The target is the PASTA domain-containing protein from Nakamurella, and its sequence is MSRTVVTVPDVVGAGYADARRVAVAAGLLVVGVAPDGTPVPDDSAGLVVEQDPLPGEALRAGDTLQLRVGRPPGGDREPRDPDPLTHTGHGVPTDPPAERTDPDDDPDLVPA
The starting design is an antibody Fv, a VH and a VL domain, with this sequence: VH: QVQLQQSGPELVRPGASVKMSCKASGYTFTSFAMHWVKQRPGQALEWIGMIDADIDLVTLNQKFRGKATLNVDKSSNTAYMQLSSLTSEDSAVYYCARGEPFLDYWGQGTTLTVSS VL: DIQMTQSPASLSASVGETVTITCRASENIGNFLTWYQQKQGKSPQLLVYNANYLAEGVPSRFSGSGSGTQFSLKINSLQPEDFGGYFCQHIHRVPLTFGGGTKLEVK

Structure prediction before any mutation:
């Protein structure tokens, strides 16, 4: 039948495995790539550093979301929880505050 | 070592149904989707569909709606495909393949022969 | 559905030659194109993903190129083990359709 419109989830800064699961649950295909272009295993410990399309854009079920995956998080930085944007992720932060300055992780505040 | 072991060849009559299996090992079964592909001699490969092994989400090629049914059994790391209302057009080799969504590991194939 | 047109359907070449196989998509698929090799009587094997990245263990004489609607697989200095079937598949959106295939045969 016609494919359902899907709001692209907000997964930059989340662990790749969790980001992939949220995107797949929304009905999207996921392609994960490392910075050197190699494939990222679906159970990778790395963090999502970029996504295409951007959060909140529209796709249809069965369309592909590409995730760029960086190195695993540093010792004192937790991955954020991915936000499916179905009922919004407002009000209850589960991620560390805005001082995410790990060189391998860009600050999450920029994408919004 | 990632392995996908498919069930043996099937010889069936028209109008019957068949259920074939794909047992996975060497990786976390619930972390990947399982895809199914049809190969008839002299014809292009056809993507049948996929099932996400964690949430049982099935995405089917519209051409196979009503023909193919996909399931998984997480406890045995096994994916299943049932084909119904078989005709000679269903005679083919059927592959399972692990997807990301490019198909990085393939089973050995199950040959289905539908004969009167 | 996205149509994948692969050419040539059949190709004869000698060991040491360089060959090129092409796929054309009926619409823009970005770089979401995959190449597989299938030797006679065997399961397919991944060669190239995302148009131009070699899968693990694939020799560097293979290369993929292209984006949008036009894609190529090039095999430099053919080896005896390179003869067999080749086909492309897009992963842009479901259904994930395949090209018609190319049979590469020894001359």
Nobody has measured binding here: every structure and every effect described below is computed by a structure prediction model. Residues are numbered sequentially along each chain.

What happens when VL R93, in CDR-L3, becomes S? In the starting design, R93 packs against target D63, but its positive charge also lies close to another positive charge, target R3. The change R93S swaps a long, charged side chain for a small, polar one. It is predicted to improve binding, and S93 joins the best design so far. The new residue still packs against D63, now without a like charge facing R3. Relief from that repulsion is a likely reason for the gain.

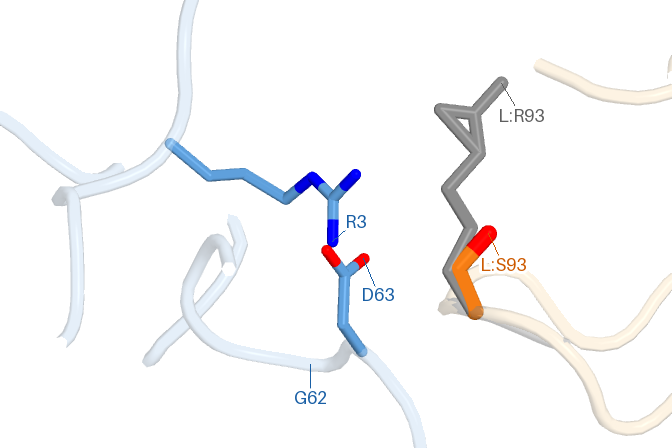
Close-up of VL R93S near target R3, G62 and D63, with the old side chain gray, the new one orange and the target's residues blue; the old binder is laid onto the new pose. The close-ups each come from a single predicted structure, whose polar contacts are dashed; the text follows the consensus of the predictions, so the two can differ.

What does shortening an acidic side chain do at VH position 100, in CDR-H3? E100 sits close to target D42, negative beside negative. The change E100D keeps the charge and removes one carbon from the side chain. The modelled interface improves, and D100 is carried forward. The shorter acid now forms a salt bridge with target R20. Gaining an opposite charge as a partner probably accounts for the better prediction.

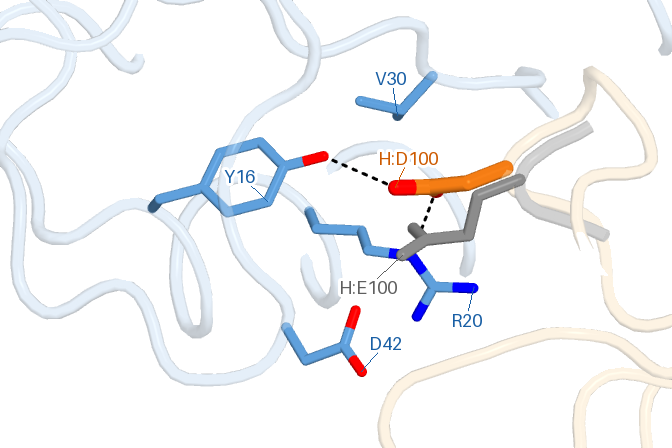
Close-up of VH E100D with target Y16, R20, V30 and D42.

Does the side chain matter at VL position 92, in CDR-L3, where the contacts run through the backbone? H92 makes hydrogen bonds to target T64 from its own backbone, one of them backbone to backbone. The change H92K leaves a longer, positively charged side chain at the same point. It is predicted to be advantageous, and K92 enters the best design so far. Yet the bonds to T64 are the same as before, and elsewhere VH P101 loses its packing on target L29. The listed contacts therefore do not explain the improvement.

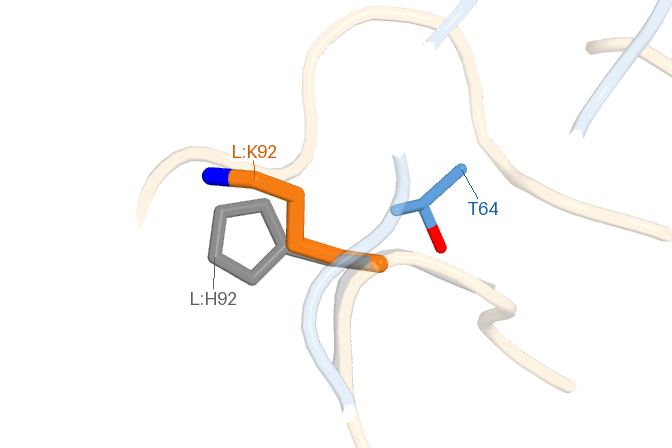
Close-up of VL H92K with target T64.

Would a small polar residue serve equally well at that position? K92, like the H before it, holds T64 through its backbone, with no separate contact listed for its side chain. The change K92S removes both the length and the charge. This is predicted to impair binding, so K92 stays. S92 keeps every backbone hydrogen bond to T64, which means that those bonds alone cannot account for the difference. The long, charged side chain seems to contribute something that the contacts do not show.

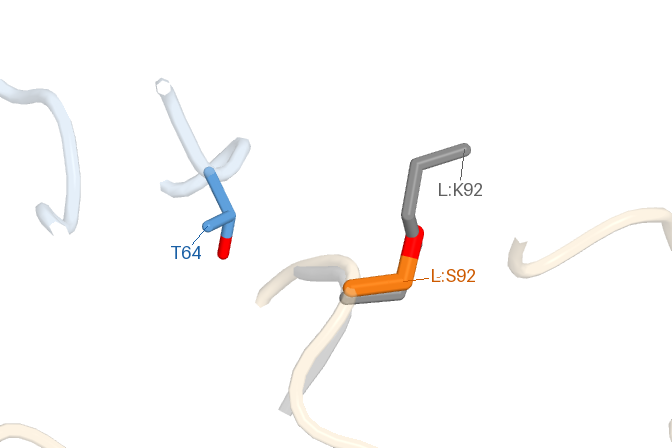
Close-up of VL K92S with target T64.

How does V compare with P at VH position 101, in CDR-H3? P101 packs on target V31, a hydrophobic residue in a strand. The change P101V keeps the side chain nonpolar but gives it a branched shape and frees the backbone from the proline ring. The modelled interface improves, making V101 part of the best design so far. V101 packs on both L29 and V31. Around it, VH F32 gains packing on target D43, VH L57 gains packing on V24, and the backbone of D100 gains a hydrogen bond to D42. Better hydrophobic contact with the strand is a plausible cause, though the neighbouring gains may share in it.

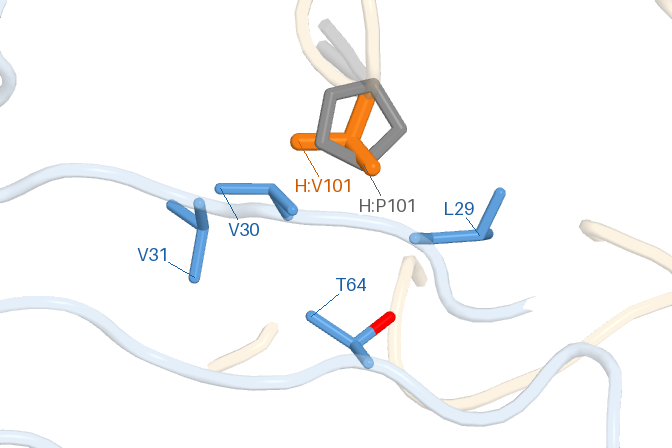
Close-up of VH P101V with target L29, V30, V31 and T64.

What depends on VL N31, in CDR-L1? This polar residue lies at the margin of the interface and makes only a faint contact with target Q66. The change N31T substitutes a smaller polar side chain. It is predicted to be tolerated, with no clear gain or loss, and N31 is kept. T31 has no lasting contact with the target. So little was touching before that there was probably little to lose.

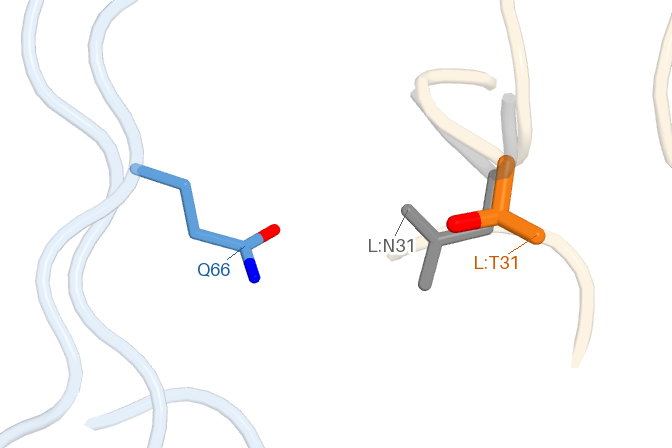
Close-up of VL N31T with target Q66.

Can VL V94, in CDR-L3, give way to a longer polar residue? V94 packs on target L29 and G62, and its backbone is hydrogen-bonded to the backbone of G62. The change V94Q replaces a compact hydrophobic side chain with a flexible amide. The computed effect is close to neutral, and V94 remains. Q94 retains the backbone bond and the packing on G62 but loses L29. The retained contacts with G62 may be enough to offset that loss.

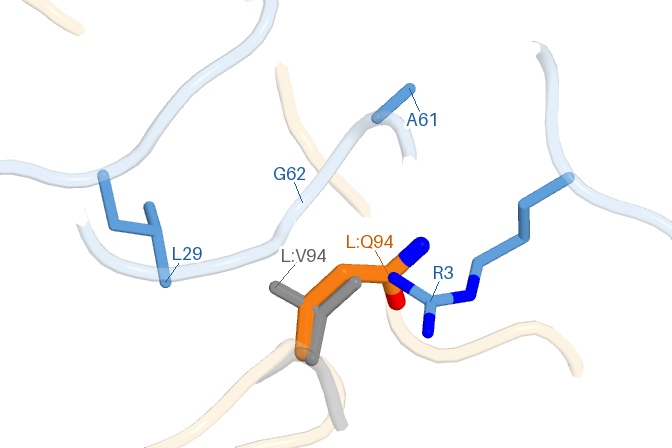
Close-up of VL V94Q with target R3, L29, A61 and G62.

What if the same position receives H instead? The starting point is again V94, packed on L29 and G62 and bonded to G62 through its backbone. The change V94H brings in a polar, aromatic ring. Here the modelled interface deteriorates, and V94 stays in place. H94 keeps the packing and the backbone bond at G62 and gives up L29, exactly the contacts listed for Q94. Losing L29 is therefore not a sufficient explanation; the rigid ring may simply fit this spot less well.

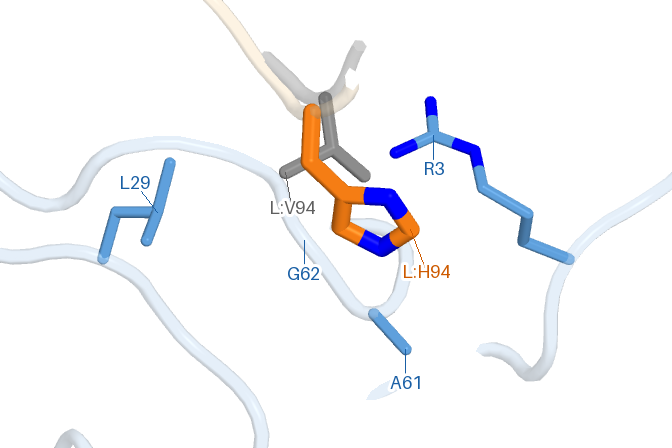
Close-up of VL V94H with target R3, L29, A61 and G62.

Does VH D100 need its negative charge? In CDR-H3, D100 forms a salt bridge with R20, packs on R20 and D42, and hydrogen-bonds to D42 through its backbone, although its charge also lies near that of D42. The change D100N keeps almost the same size and removes the charge. Predicted binding barely moves, and D100 is retained. N100 makes hydrogen bonds to Y16, R20 and D42, and both the packing and the backbone bond persist. The new hydrogen bonds, together with the end of the repulsion from D42, plausibly make up for the lost salt bridge.

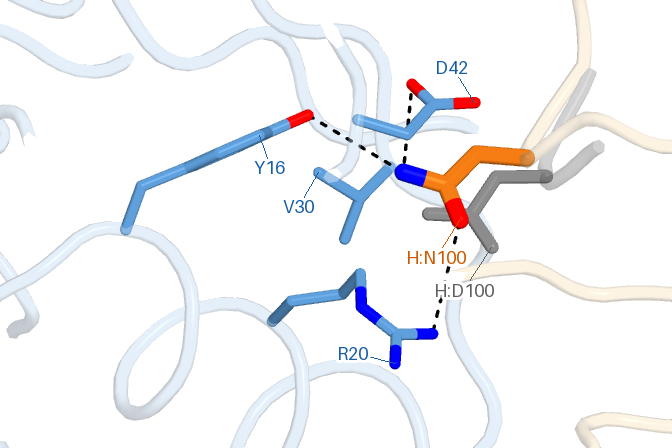
Close-up of VH D100N with target Y16, R20, V30 and D42.

Could a large aromatic residue find a use at VH position 30, in CDR-H1? T30 makes no more than a marginal contact with target R20. The change T30W puts the bulkiest natural side chain in its place. It is predicted to make no real difference, so T30 stays. W30 settles into no steady contact with the target. Size and aromaticity bring little, it seems, where there is no surface for them to pack against.

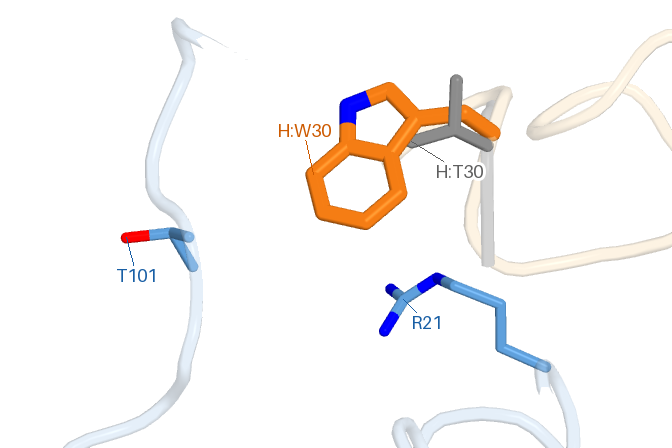
Close-up of VH T30W with target R21 and T101, the old binder laid onto the new pose.

What does T do at VL position 94? V94 still packs on L29 and G62 and shares a backbone-to-backbone hydrogen bond with G62. The change V94T preserves the branched shape and roughly the size while adding a hydroxyl group. It is predicted to be tolerated, without an advantage, and V94 is kept. T94 reproduces all the listed contacts. Its similar size and shape probably explain why so little changes.

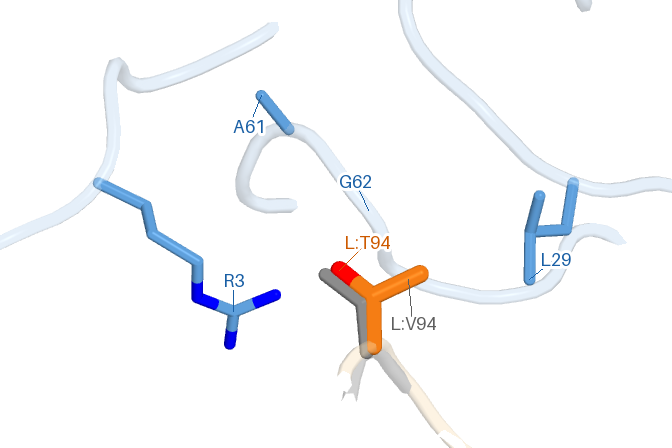
Close-up of VL V94T with target R3, L29, A61 and G62.

Is the exact hydrophobic side chain important at VL position 91, in CDR-L3? I91 contributes a hydrogen bond from its backbone to target T64. The change I91V trims one carbon from the side chain. The prediction stays level, and I91 remains. V91 makes the same backbone bond. A small trim to a side chain with no listed target contact would be expected to matter little.

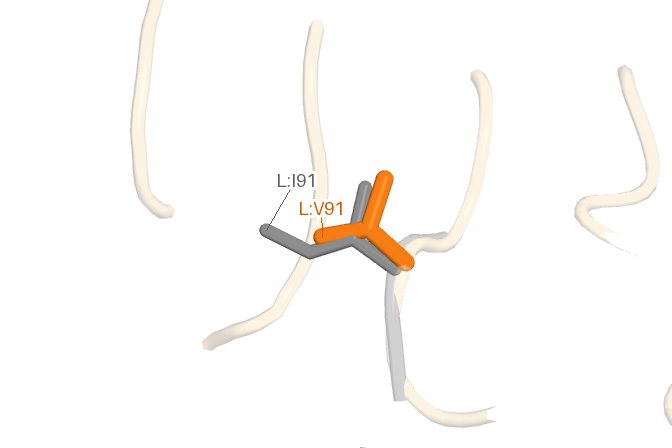
Close-up of VL I91V, with no target residue close enough to be drawn.

What follows from three changes made together, VH D52F, VH L57V and VL G30R? In CDR-H2, D52 forms a salt bridge with R20 and packs on V24, while L57 also packs on V24. In CDR-L1, G30 has no steady contact with the target. The combined design is predicted to improve binding, and all three changes are carried forward. F52 packs on R20 and V24, V57 still packs on V24, and R30 forms a salt bridge with target D52. Nearby, VH I55 gains packing on R21 but loses it on V24, and D100 no longer packs on R20. The new charge pair and the larger hydrophobic surface may both help, but the three changes are not separated, so none can take the credit alone.

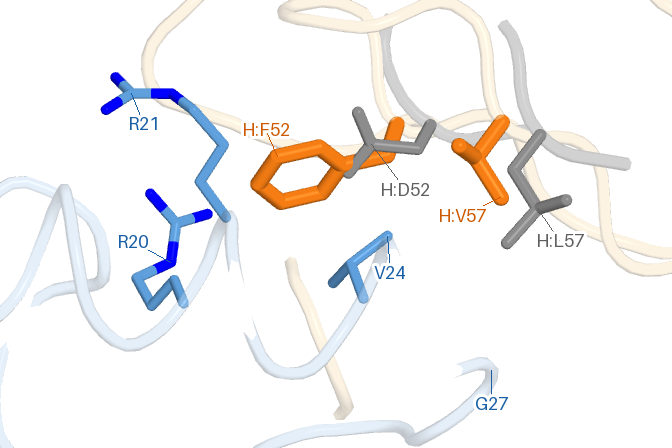
Close-up of VH D52F and VH L57V with target R20, R21, V24 and G27.

How much of the centre can be altered at once, with VH D100A, VL F32R and VL L96A? D100, in CDR-H3, has its salt bridge with R20 and its backbone bond to D42, and packs on D42, whose like charge is close by. F32, in CDR-L1, packs on V31 and T64, and L96, in CDR-L3, packs on L29. The combination is predicted to be severely damaging, and the best design so far is unchanged. The model no longer places the binder with confidence, so no new contacts can be read. Losing an acid and two hydrophobic side chains together is a reasonable explanation, but the share of each is unknown.

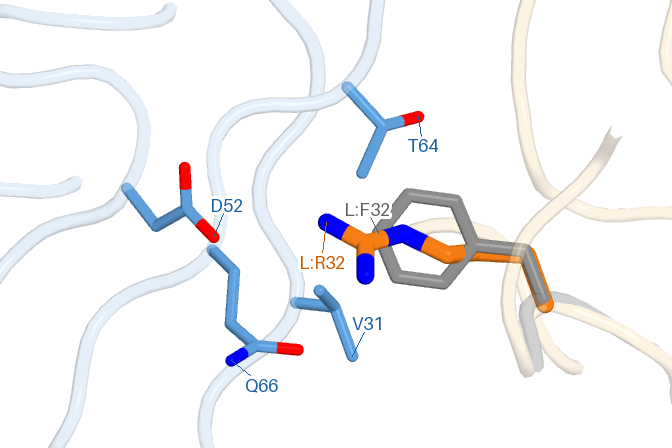
Close-up of VL F32R with target V31, D52, T64 and Q66, the variant laid onto the earlier design's pose.

Does a longer neutral side chain help at VL position 93? S93 packs on D63 at the edge of CDR-L3's contact with the target. The change S93Q adds length and an amide but no charge. It is predicted to be neither better nor worse in any clear way, and S93 stays. Q93 keeps the packing on D63. With that contact preserved and no charge introduced, a flat result is unsurprising.

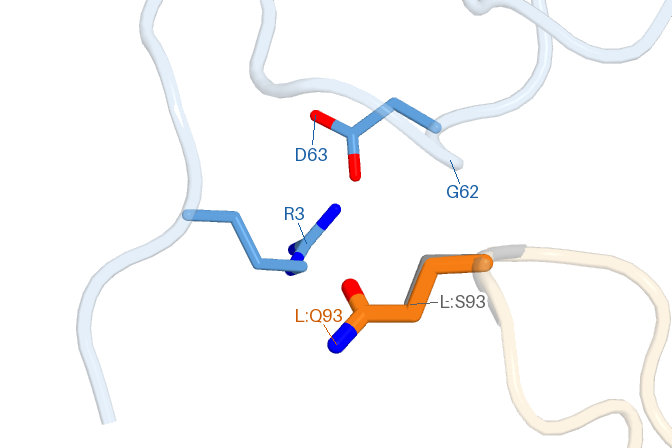
Close-up of VL S93Q with target R3, G62 and D63.

And what becomes of the interface with VH I55L, VH F102N and VL S93R together? I55, in CDR-H2, packs on R21 and A25; F102, in CDR-H3, packs on V31 and P39; S93 packs on D63. The trio is predicted to be tolerated overall, and the best design so far keeps its original three residues. L55 packs on R21 and V24, N102 retains only a weak contact with V31, and R93 packs on D63 with its charge again near that of R3. Small gains and losses may cancel out, but this design cannot assign an effect to any one change.

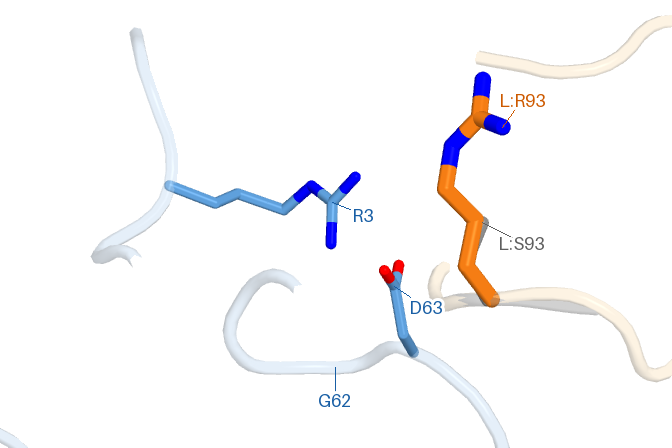
Close-up of VL S93R with target R3, G62 and D63.

Which design stands at the end? It is the one carrying VH D52F, L57V, E100D and P101V with VL G30R, H92K and R93S, and it is predicted to bind far better than the starting design. Its sequence is VH: QVQLQQSGPELVRPGASVKMSCKASGYTFTSFAMHWVKQRPGQALEWIGMIFADIDVVTLNQKFRGKATLNVDKSSNTAYMQLSSLTSEDSAVYYCARGDVFLDYWGQGTTLTVSS VL: DIQMTQSPASLSASVGETVTITCRASENIRNFLTWYQQKQGKSPQLLVYNANYLAEGVPSRFSGSGSGTQFSLKINSLQPEDFGGYFCQHIKSVPLTFGGGTKLEVK

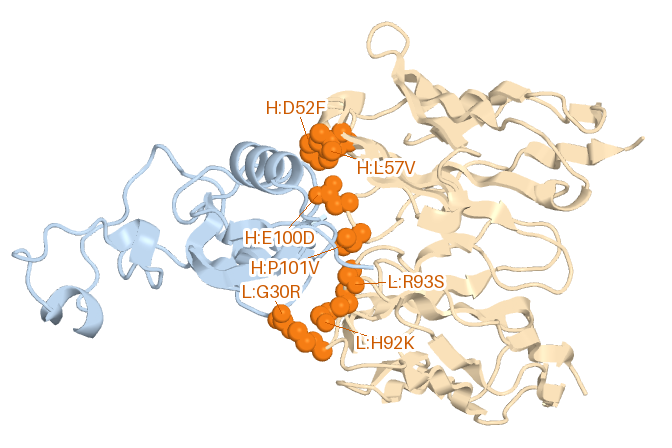
The whole final complex, with the target pale blue, the binder pale orange and the side chains that differ from the start shown as orange spheres.

What, then, does this target want from a binder? The predictions favor a hydrophobic centre with well-placed charges around it. Against the strand residues L29 and V31, nonpolar side chains do the modelled work: VH M50 and V101, with VL F32, V94 and L96. V is favored over P at VH 101. At VL 94, V, T and Q come out alike, whereas H is best avoided.

Target R20 and R21 call for partners at VH 100 and 54. D is favored over E at 100, and N is an acceptable substitute; D54 pairs with R21 but is never varied. F at VH 52 and V at 57 cover V24, and R at VL 30 meets target D52, though these three are supported only as a group. Removing D100, VL F32 and L96 together is strongly disfavored, with no verdict on each alone.

At VL 92, K is favored over H and S for reasons the contacts leave open, while the backbone there and at 91 holds T64. At VL 93, S or Q looks safer than R, which sits near R3, although R is tolerated in one combined design. The aromatic residues VL Y49, VL Y53 and VH F102 line the loop around P39; the two tyrosines are untested, and F102N is tried only in company. Changes at the margin, such as VH 30 and VL 31, are predicted to offer little.